The target, an Hsp20/alpha crystallin family protein from a Blastocatellia bacterium (possibly one domain of a longer protein), has the sequence: MAERRDLLWLLLRGERASEATWSPAADVYRTPYGWLVKVELAGVNPEEVEISLEGADLYIRGVRRDMELGECLECYQMELVYSRFERIVSFPRIPNPRRIETDYLNGLLIIRLVCEGEERRGWR
The starting binder, a nanobody numbered sequentially along the chain shown, has the sequence: QVQLVQSGGGLVQAGGSLRLSCAASVRTSSINSMGWYRQAPGKQRELVADIGKYKIKLYADSGKGRFTISRDNAKNTVYLQMNRLKPEDTAVYYCHAPSPGEDGEEAWGQGTQVTVSS

This is the structural model for those sequences.
Amino acid sequence: MAERRDLLWLLLRGERASEATWSPAADVYRTPYGWLVKVELAGVNPEEVEISLEGADLYIRGVRRDMELGECLECYQMELVYSRFERIVSFPRIPNPRRIETDYLNGLLIIRLVCEGEERRGWR
Amino acid sequence: QVQLVQSGGGLVQAGGSLRLSCAASVRTSSINSMGWYRQAPGKQRELVADIGKYKIKLYADSGKGRFTISRDNAKNTVYLQMNRLKPEDTAVYYCHAPSPGEDGEEAWGQGTQVTVSS
Repeated sequence: MAERRDLLWLLLRGERASEATWSPAADVYRTPYGWLVKVELAGVNPEEVEISLEGADLYIRGVRRDMELGECLECYQMELVYSRFERIVSFPRIPNPRRIETDYLNGLLIIRLVCEGEERRGWR
Repeated sequence: QVQLVQSGGGLVQAGGSLRLSCAASVRTSSINSMGWYRQAPGKQRELVADIGKYKIKLYADSGKGRFTISRDNAKNTVYLQMNRLKPEDTAVYYCHAPSPGEDGEEAWGQGTQVTVSS
């Protein structure tokens, strides 16, 4: 009896979740070299992430796939979103970076836009 | 010190394809990101594409949908596949890598000319 009610509840949540485009949270920082962006992408394979810079808009796209453990009998509660995602980060002006660096650490995508660098003239 | 050796490039008709290669002197798995930049005559060098050590791909608008960056850590090489080339893609293409652990040091490849005729 309780298992049937729990399954119905999970199915209803799963249907809604399967239709949503997930938009991950993002932080944007001004730095001395330009910009730093952090995007929360826990559980995402970074090899399936693609980034585009189009004018002042930074597009972060990918997919978060459900891990198949093979040991499960029934779904009792499903709240994690497993879908394609797109996050758009808009800068207040076109950044025109000289270079861009990416990293993935502790489930965070880190993007550094190095724009104008008056500092570090002697870094060579 | 990282050294980058480029290959590929040349003359191609509009609509054609080219593949650029960039081999690094150190294991590419130790380099946080590697990318391609281009410079047309009279213009500033601009980003084309970048790929991080975890293979996160980043593309500038100019080559969106036509260019594909990839990384083969076993060969210490990064590739840029350029399809459906246009005359405006004509430029000198440069491979780039920052040096991990050394502040401000960067490595640039020697440059390769890509010429797209109409």

Proteins of this family are small heat shock proteins, many of which act as chaperones. The site on the target was built mostly from strands: V49 to E54, R98 to I100, T102 to Y104, and L109. Loop residues P46, E47 and G55 lay at its edge. It offered a greasy patch (P46, V49, I51, I100, L109) bordered by charged side chains, with acidic E47, E50, E54 and D103 on one hand and basic R98 and R99 on the other.

The starting binder met this site chiefly through CDR2. Binder I56 sat on the greasy patch, L58 packed against target I51 and I100, and Y54 lay on P46 and D103. The backbones of binder K57 and Y59 were hydrogen-bonded to the target strand at V49, I51 and L53. In CDR3, binder E106 formed a salt bridge with target R99. Each effect reported below rests on an interface score from a structure prediction model, and the structures were likewise computed, not measured.

The first step combined the mutations L58V, G101N and G104M. Here is the call for the trio: binding was predicted up, by a large margin, and all three were carried forward. Position 58 is in CDR2, and valine packed on target I51 and I100 just as leucine had. Positions 101 and 104 are in CDR3 and had no steady target contact before or after. Elsewhere, binder Y59 lost its packing on target E50, and binder K64 no longer sat near the like-charged R61 of the target. Valine, smaller but still hydrophobic, plausibly suited the same greasy pair, but the contacts did not account for so large a gain, nor did they show which mutation produced it.

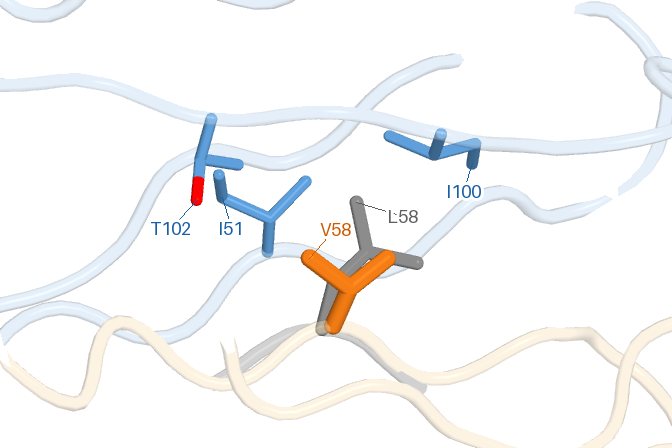
Close-up of L58V, with the old side chain in gray, the new one in orange and target residues I51, I100 and T102 in blue. Dashes in these pictures mark polar contacts in a single prediction; the discussion ignores those that don't recur across predictions.

Next, the CDR2 mutations D50G and Y54F were made together on the new incumbent. The complex between the target and this variant was predicted to bind about as tightly as the incumbent, which was kept. Binder D50 had only grazed target I100, and glycine did not reach it. Y54 packed on target P46 and Y104, and phenylalanine did the same. Phenylalanine keeps the aromatic ring and lacks only the hydroxyl, which probably explains why little changed.

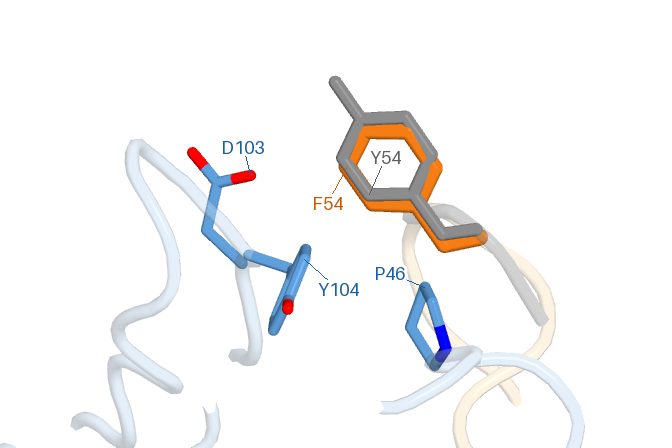
Close-up of Y54F, with target residues P46, D103 and Y104.

The mutations S99G, E102R and E105R, all in CDR3, were then tried. Entry for this variant: a predicted impaired binder, by a plain margin, so the incumbent stayed. Binder S99 had brushed target R121, and glycine lost that touch. Positions 102 and 105 had no steady contact with either residue. The variant even gained contacts, with binder Y37 packing on target R98 and R99, and Y59 on E50. The likeliest reason for the loss is charge: two acidic residues became basic in a loop near several target arginines.

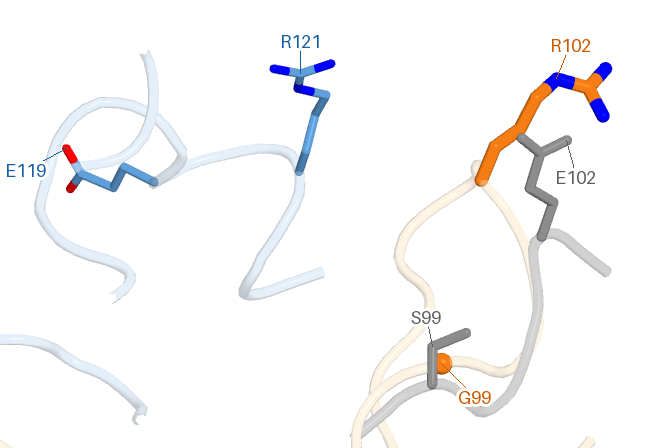
Close-up of E102R and S99G, with target residues E119 and R121.

The following step paired Y54I with Y59F, both in CDR2. Here is the call: binding was predicted down, and sharply, so neither was kept. Isoleucine at 54 still packed on target P46 and Y104, and added D103. Phenylalanine at 59 packed on target E50, while the backbone hydrogen bonds from this position to I51 and L53 held. Binder K64 again came close to target R61, a like charge. The listed contacts therefore did not explain the size of the drop. One inference is that position 54 needs an aromatic ring, which phenylalanine had kept and isoleucine lacks, but a share of the loss could equally belong to Y59F.

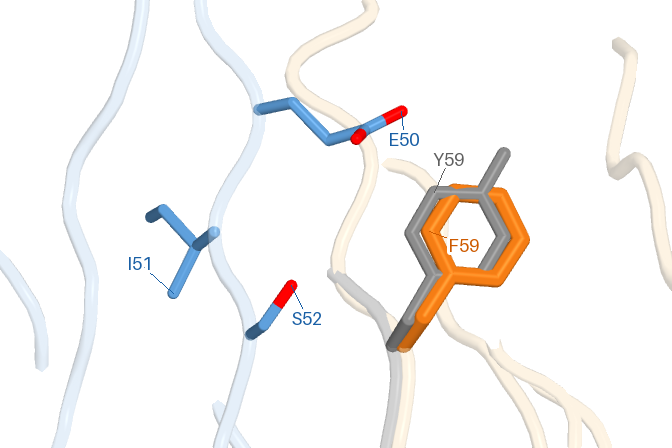
Close-up of Y59F, with target residues E50, I51 and S52.

Two CDR3 mutations, P98W and N101Q, came next. The complex with this variant was predicted to bind about as tightly as the incumbent, which was retained. Binder P98 had only skimmed target R99, whereas tryptophan packed on both R99 and E101. Position 101 had no steady contact as asparagine or glutamine. The larger aromatic surface thus brought more contact without a predicted gain, perhaps because its new neighbors were charged rather than greasy.

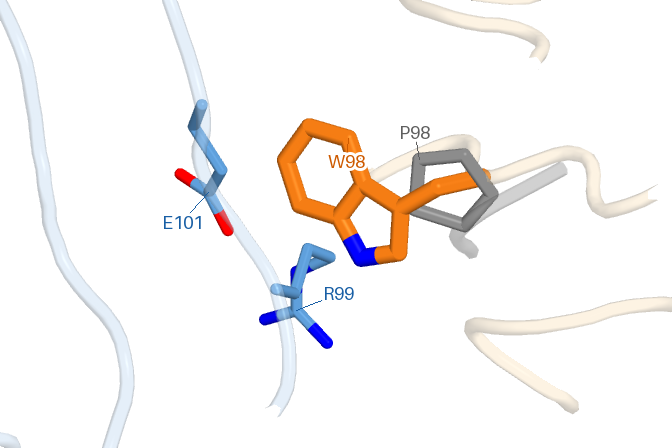
Close-up of P98W, with target residues R99 and E101.

K55G in CDR2 was then combined with P100D in CDR3. Entry for the double variant: a predicted improved binder, by a plain margin, and it became the incumbent. Binder K55 had packed on target E47, an oppositely charged partner, while glycine only skimmed P46 and E47. Position 100 had no steady contact either way. Meanwhile, the side chain of binder D61, in the framework, gained a hydrogen bond to the backbone of target G55 and was no longer crowded by the like-charged E54. Glycine's small size may have let the binder settle into this arrangement, though P100D was not tested apart from it.

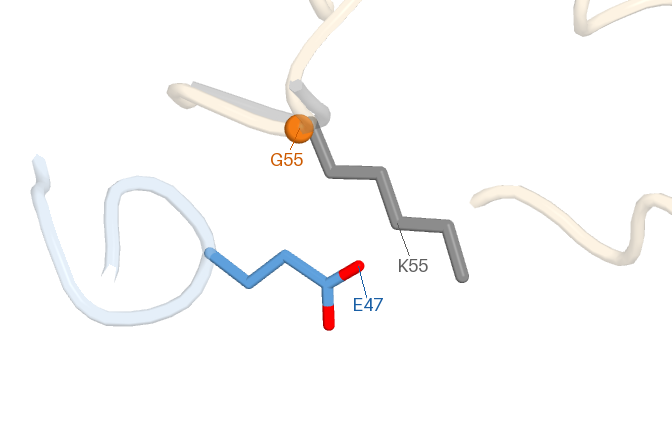
Close-up of K55G, with target residue E47.

The mutations Y54T and I56F, both in CDR2, followed. Here is the call: binding was predicted down by a large margin, and the incumbent stood. Binder Y54 now packed on target P46, while threonine packed on Y104 instead. I56 had touched P46, V49, I51, T102 and L109. Phenylalanine lost T102 but reached V44 and Y104 as well as the rest. The whole pose shifted, however. Binder K57 lost its side-chain hydrogen bond to the backbone of target E47 and its backbone pairing with V49, and D61 lost its bond to G55. New contacts from binder Y37 to R98, R99 and I100 did not make up for this in the prediction. Phenylalanine is bulkier than isoleucine and may have pushed the loop out of place, but the pair was not separated.

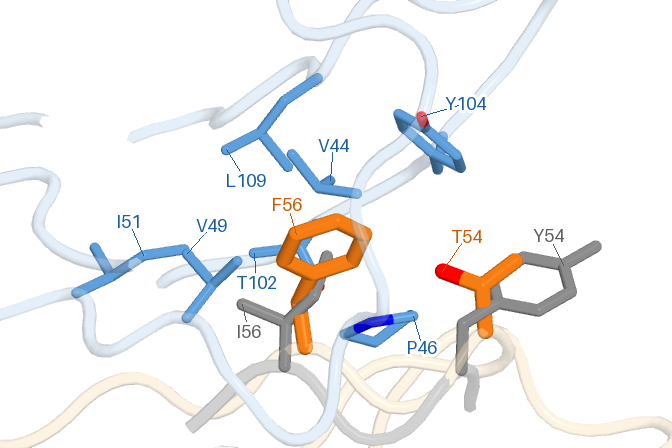
Close-up of I56F and Y54T, with target residues V44, P46, V49, I51, T102, Y104 and L109.

M34I in CDR1 and G52D in CDR2 were the next pair. The complex between the target and this variant was predicted to bind more tightly than the incumbent, by a plain margin, and both mutations were carried forward. Position 34 had no steady target contact before or after. Binder G52 had barely met target T102, whereas aspartate hydrogen-bonded to it. Binder Y54 also gained a hydrogen bond to target D103 and packed on it, while I56 lost its contact with L109. The polar aspartate side chain gave T102 a partner that glycine could not, which is a reasonable source of the gain, though M34I cannot be ruled out as a contributor.

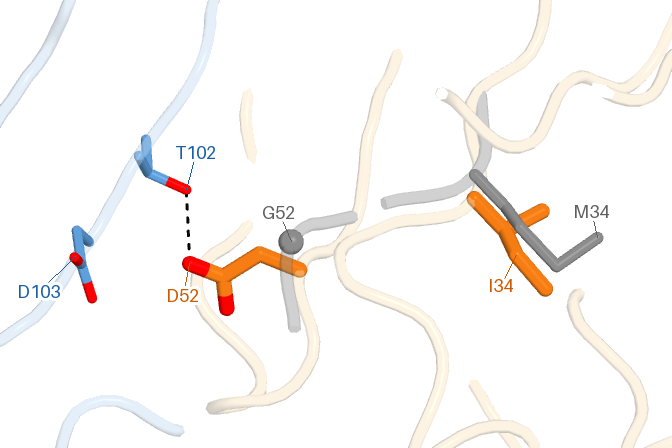
Close-up of G52D and M34I, with target residues T102 and D103.

I56V, K57E and Y59S then changed three CDR2 positions at once. Entry for this variant: a predicted impaired binder, by a large margin, and the incumbent was kept. Before the change, binder I56 sat on target P46, V49, I51 and T102. K57 hydrogen-bonded through its side chain to the backbone of E47, paired through its own backbone with V49 and I51, and packed on E50. Y59 packed on E50 and paired with I51 and L53. The model could not place the variant reliably, so its new contacts are unknown. K57E would put a negative charge close to acidic E47 and E50, a likely part of the trouble, but the three mutations were not tested singly.

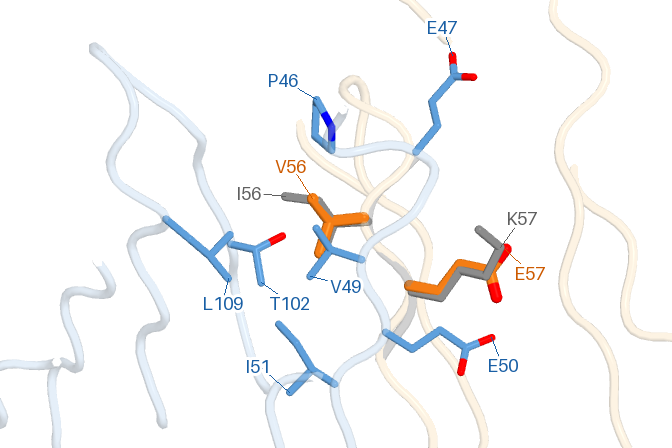
Close-up of I56V and K57E, with target residues P46, E47, V49, E50, I51, T102 and L109.

S29D in CDR1 and M104L in CDR3 were made next. Here is the call: binding was predicted flat, and the incumbent was unchanged. Neither position had a steady target contact before or after. With both side chains away from the target, and leucine as hydrophobic as methionine, there was little for the interface to register.

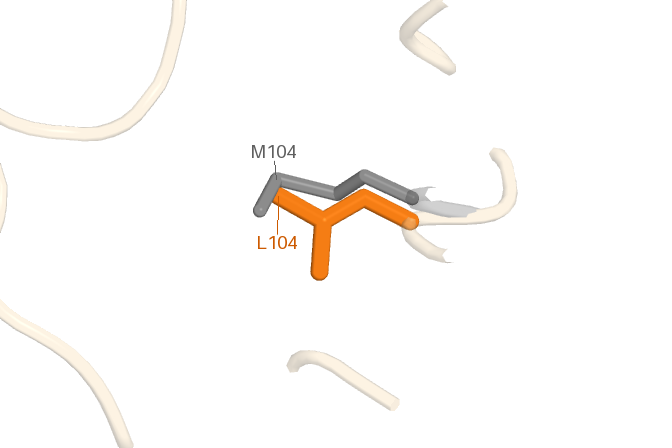
Close-up of M104L, with no target residue near enough to be drawn.

The CDR2 mutations V58M and Y59F came together in the step after that. The complex with this variant was predicted to bind far less tightly than the incumbent, which was retained. Methionine still packed on target I51 and I100, and phenylalanine kept the packing on E50 and the backbone bonds to I51 and L53. Around them, binder D61 again sat near the like-charged E54, and K64 formed a salt bridge with that same residue. The local contacts did not explain the fall. Methionine is longer than valine and may have fitted less well, but the loss of the tyrosine hydroxyl at 59 remains just as possible.

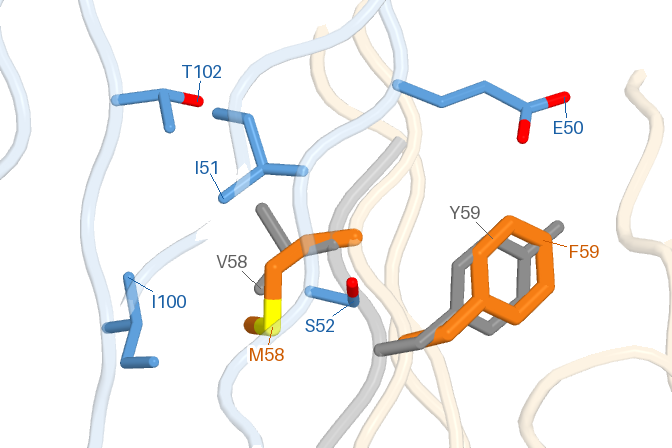
Close-up of Y59F and V58M, with target residues E50, I51, S52, I100 and T102.

Y54N and K57G, again in CDR2, were then introduced. Entry for this variant: a predicted impaired binder, by a large margin, so the incumbent stayed. Asparagine kept the hydrogen bond to target D103 and the packing on P46, but lost the packing on D103 and Y104. Glycine at 57 kept only the backbone pairing with I51, giving up the pairing with V49, the side-chain bond to the E47 backbone and the packing on E50. Both mutations removed side-chain bulk, and the hydrogen bond that survived at 54 was evidently not enough to offset the combined loss.

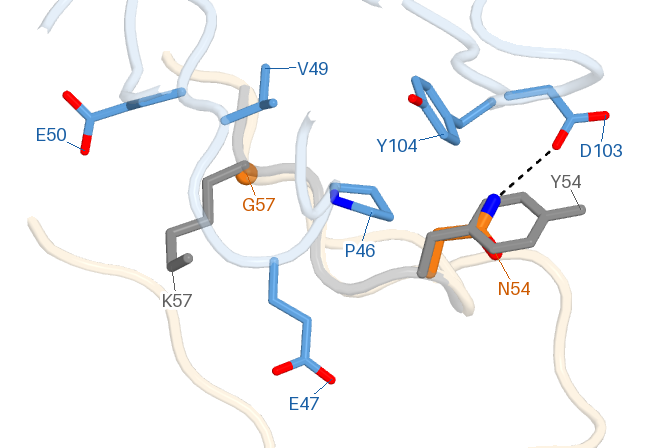
Close-up of Y54N and K57G, with target residues P46, E47, V49, E50, D103 and Y104.

In the next step, G55V and Y59I were combined in CDR2. Here is the call: binding was predicted down by a large margin, and neither mutation was kept. Binder G55 had lightly touched target P46, E47 and V49, and Y59 had made its usual contacts with E50, I51 and L53. The variant's placement was too uncertain to say what replaced them. Valine adds bulk where glycine lay close to the target, which may have disturbed the loop, but Y59I could have done the damage as well.

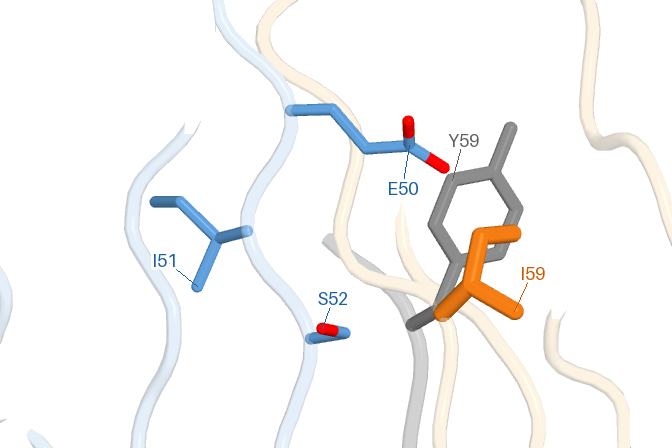
Close-up of Y59I, with target residues E50, I51 and S52.

E102D and E105D returned to CDR3. The complex with this variant was predicted to bind about as tightly as the incumbent, which was left in place. Neither position touched the target steadily before or after. Aspartate is shorter than glutamate but carries the same negative charge, which fits the lack of change.

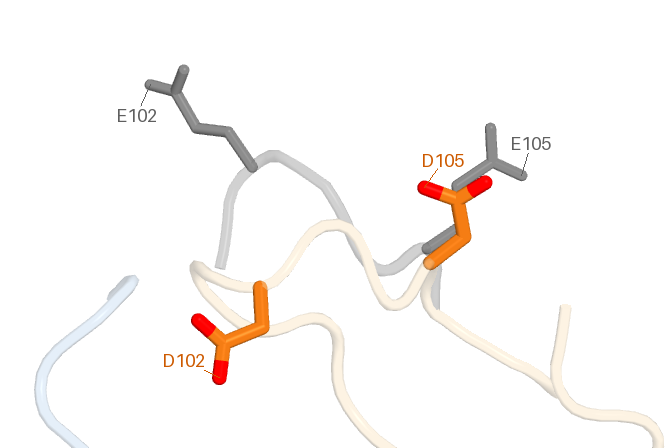
Close-up of E102D and E105D, the old binder laid onto the new pose, with no target residue near enough to be drawn.

I56T, K57Y and Y59E then altered the same three CDR2 positions as an earlier triple. Entry for this variant: a predicted impaired binder, by a large margin, and the incumbent remained. The contacts at stake were those of I56 on the greasy patch, K57 with E47, V49, I51 and E50, and Y59 with E50, I51 and L53. Once more the model gave no trustworthy placement. Y59E would set a negative charge beside target E50, a probable cost, though the share of each mutation is unknown.

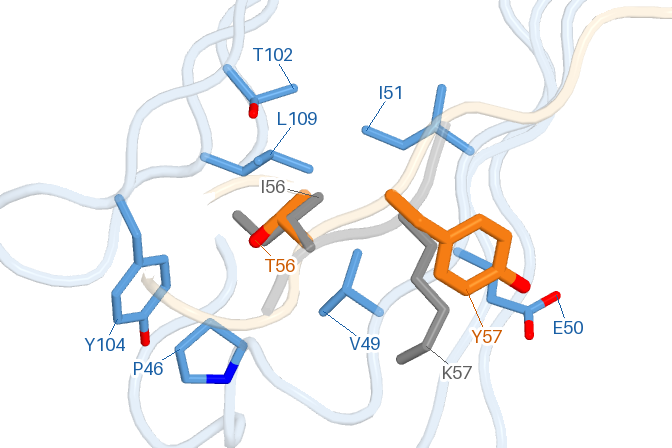
Close-up of K57Y and I56T, the variant laid onto the earlier design's pose, with target residues P46, V49, E50, I51, T102, Y104 and L109.

D52P and Y54R were also tried together in CDR2. Here is the call: binding was predicted down by a large margin, and the incumbent was kept. Binder D52 had hydrogen-bonded to target T102, and Y54 had bonded to D103 while packing on P46, D103 and Y104. The variant could not be placed with confidence. Proline has no side-chain group to hydrogen-bond with T102, which may account for some of the loss. Arginine's positive charge, opposite to that of D103, did not rescue the prediction.

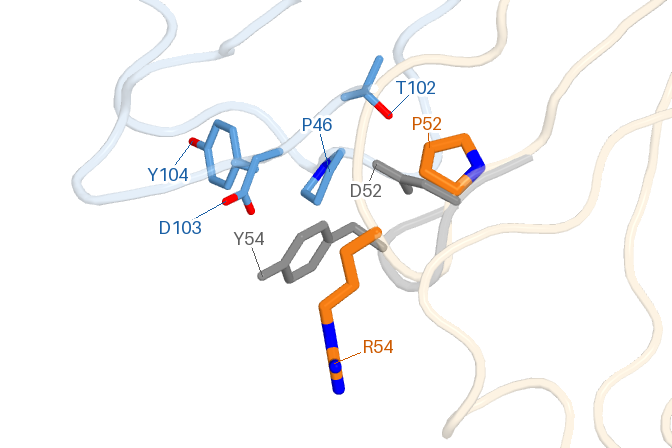
Close-up of Y54R and D52P, the variant laid onto the earlier design's pose, with target residues P46, T102, D103 and Y104.

The best design overall was therefore the incumbent set by M34I and G52D, which also carried L58V, G101N, G104M, K55G and P100D. It was predicted to bind far more tightly than the starting binder, through a confidently modelled interface, and its sequence is: QVQLVQSGGGLVQAGGSLRLSCAASVRTSSINSIGWYRQAPGKQRELVADIDKYGIKVYADSGKGRFTISRDNAKNTVYLQMNRLKPEDTAVYYCHAPSDNEDMEEAWGQGTQVTVSS

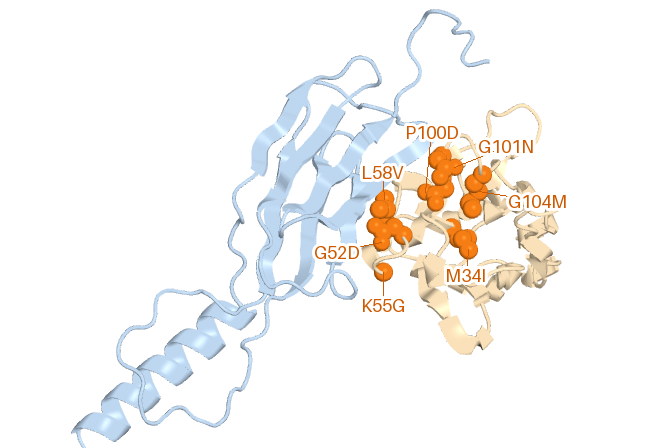
The whole final complex, with the target in pale blue, the binder in pale orange and the side chains that differ from the start as orange spheres.

Taken together, the predictions favor a binder that meets this target through CDR2. At position 54 they favor an aromatic side chain over P46 and Y104. Phenylalanine matched tyrosine there, although that was before the hydrogen bond to D103 appeared, while isoleucine, threonine, asparagine and arginine all sat in variants that fell sharply. Position 56 wants a greasy side chain on P46, V49 and I51, and isoleucine was the best seen: valine, threonine and phenylalanine each featured in large losses, always with other mutations. Position 57 favors lysine, which reaches the E47 backbone and lies by E50, and glutamate, glycine and tyrosine all came with large losses.

Position 58 suits a compact hydrophobic residue against I51 and I100. Valine arrived with a large gain and methionine with a large loss, though neither was tested alone. Tyrosine at 59 is best left in place, since phenylalanine, serine, isoleucine and glutamate all appeared in much weaker variants, again never singly. Glycine at 55 and aspartate at 52, the latter bonded to T102, came with gains, while valine at 55 and proline at 52 came with losses. Framework D61, never mutated, hydrogen-bonded to the target at L53 and G55 in the final model and seems worth keeping.

CDR3 appeared more forgiving. Swaps at 98, 101 and 104 changed little, as did shortening the acidic residues at 102 and 105, but making those two basic, together with S99G, weakened the prediction. The things to avoid are added negative charge near E47 and E50, added positive charge in CDR3 near the target's arginines, and extra bulk where CDR2 lies close against the strand.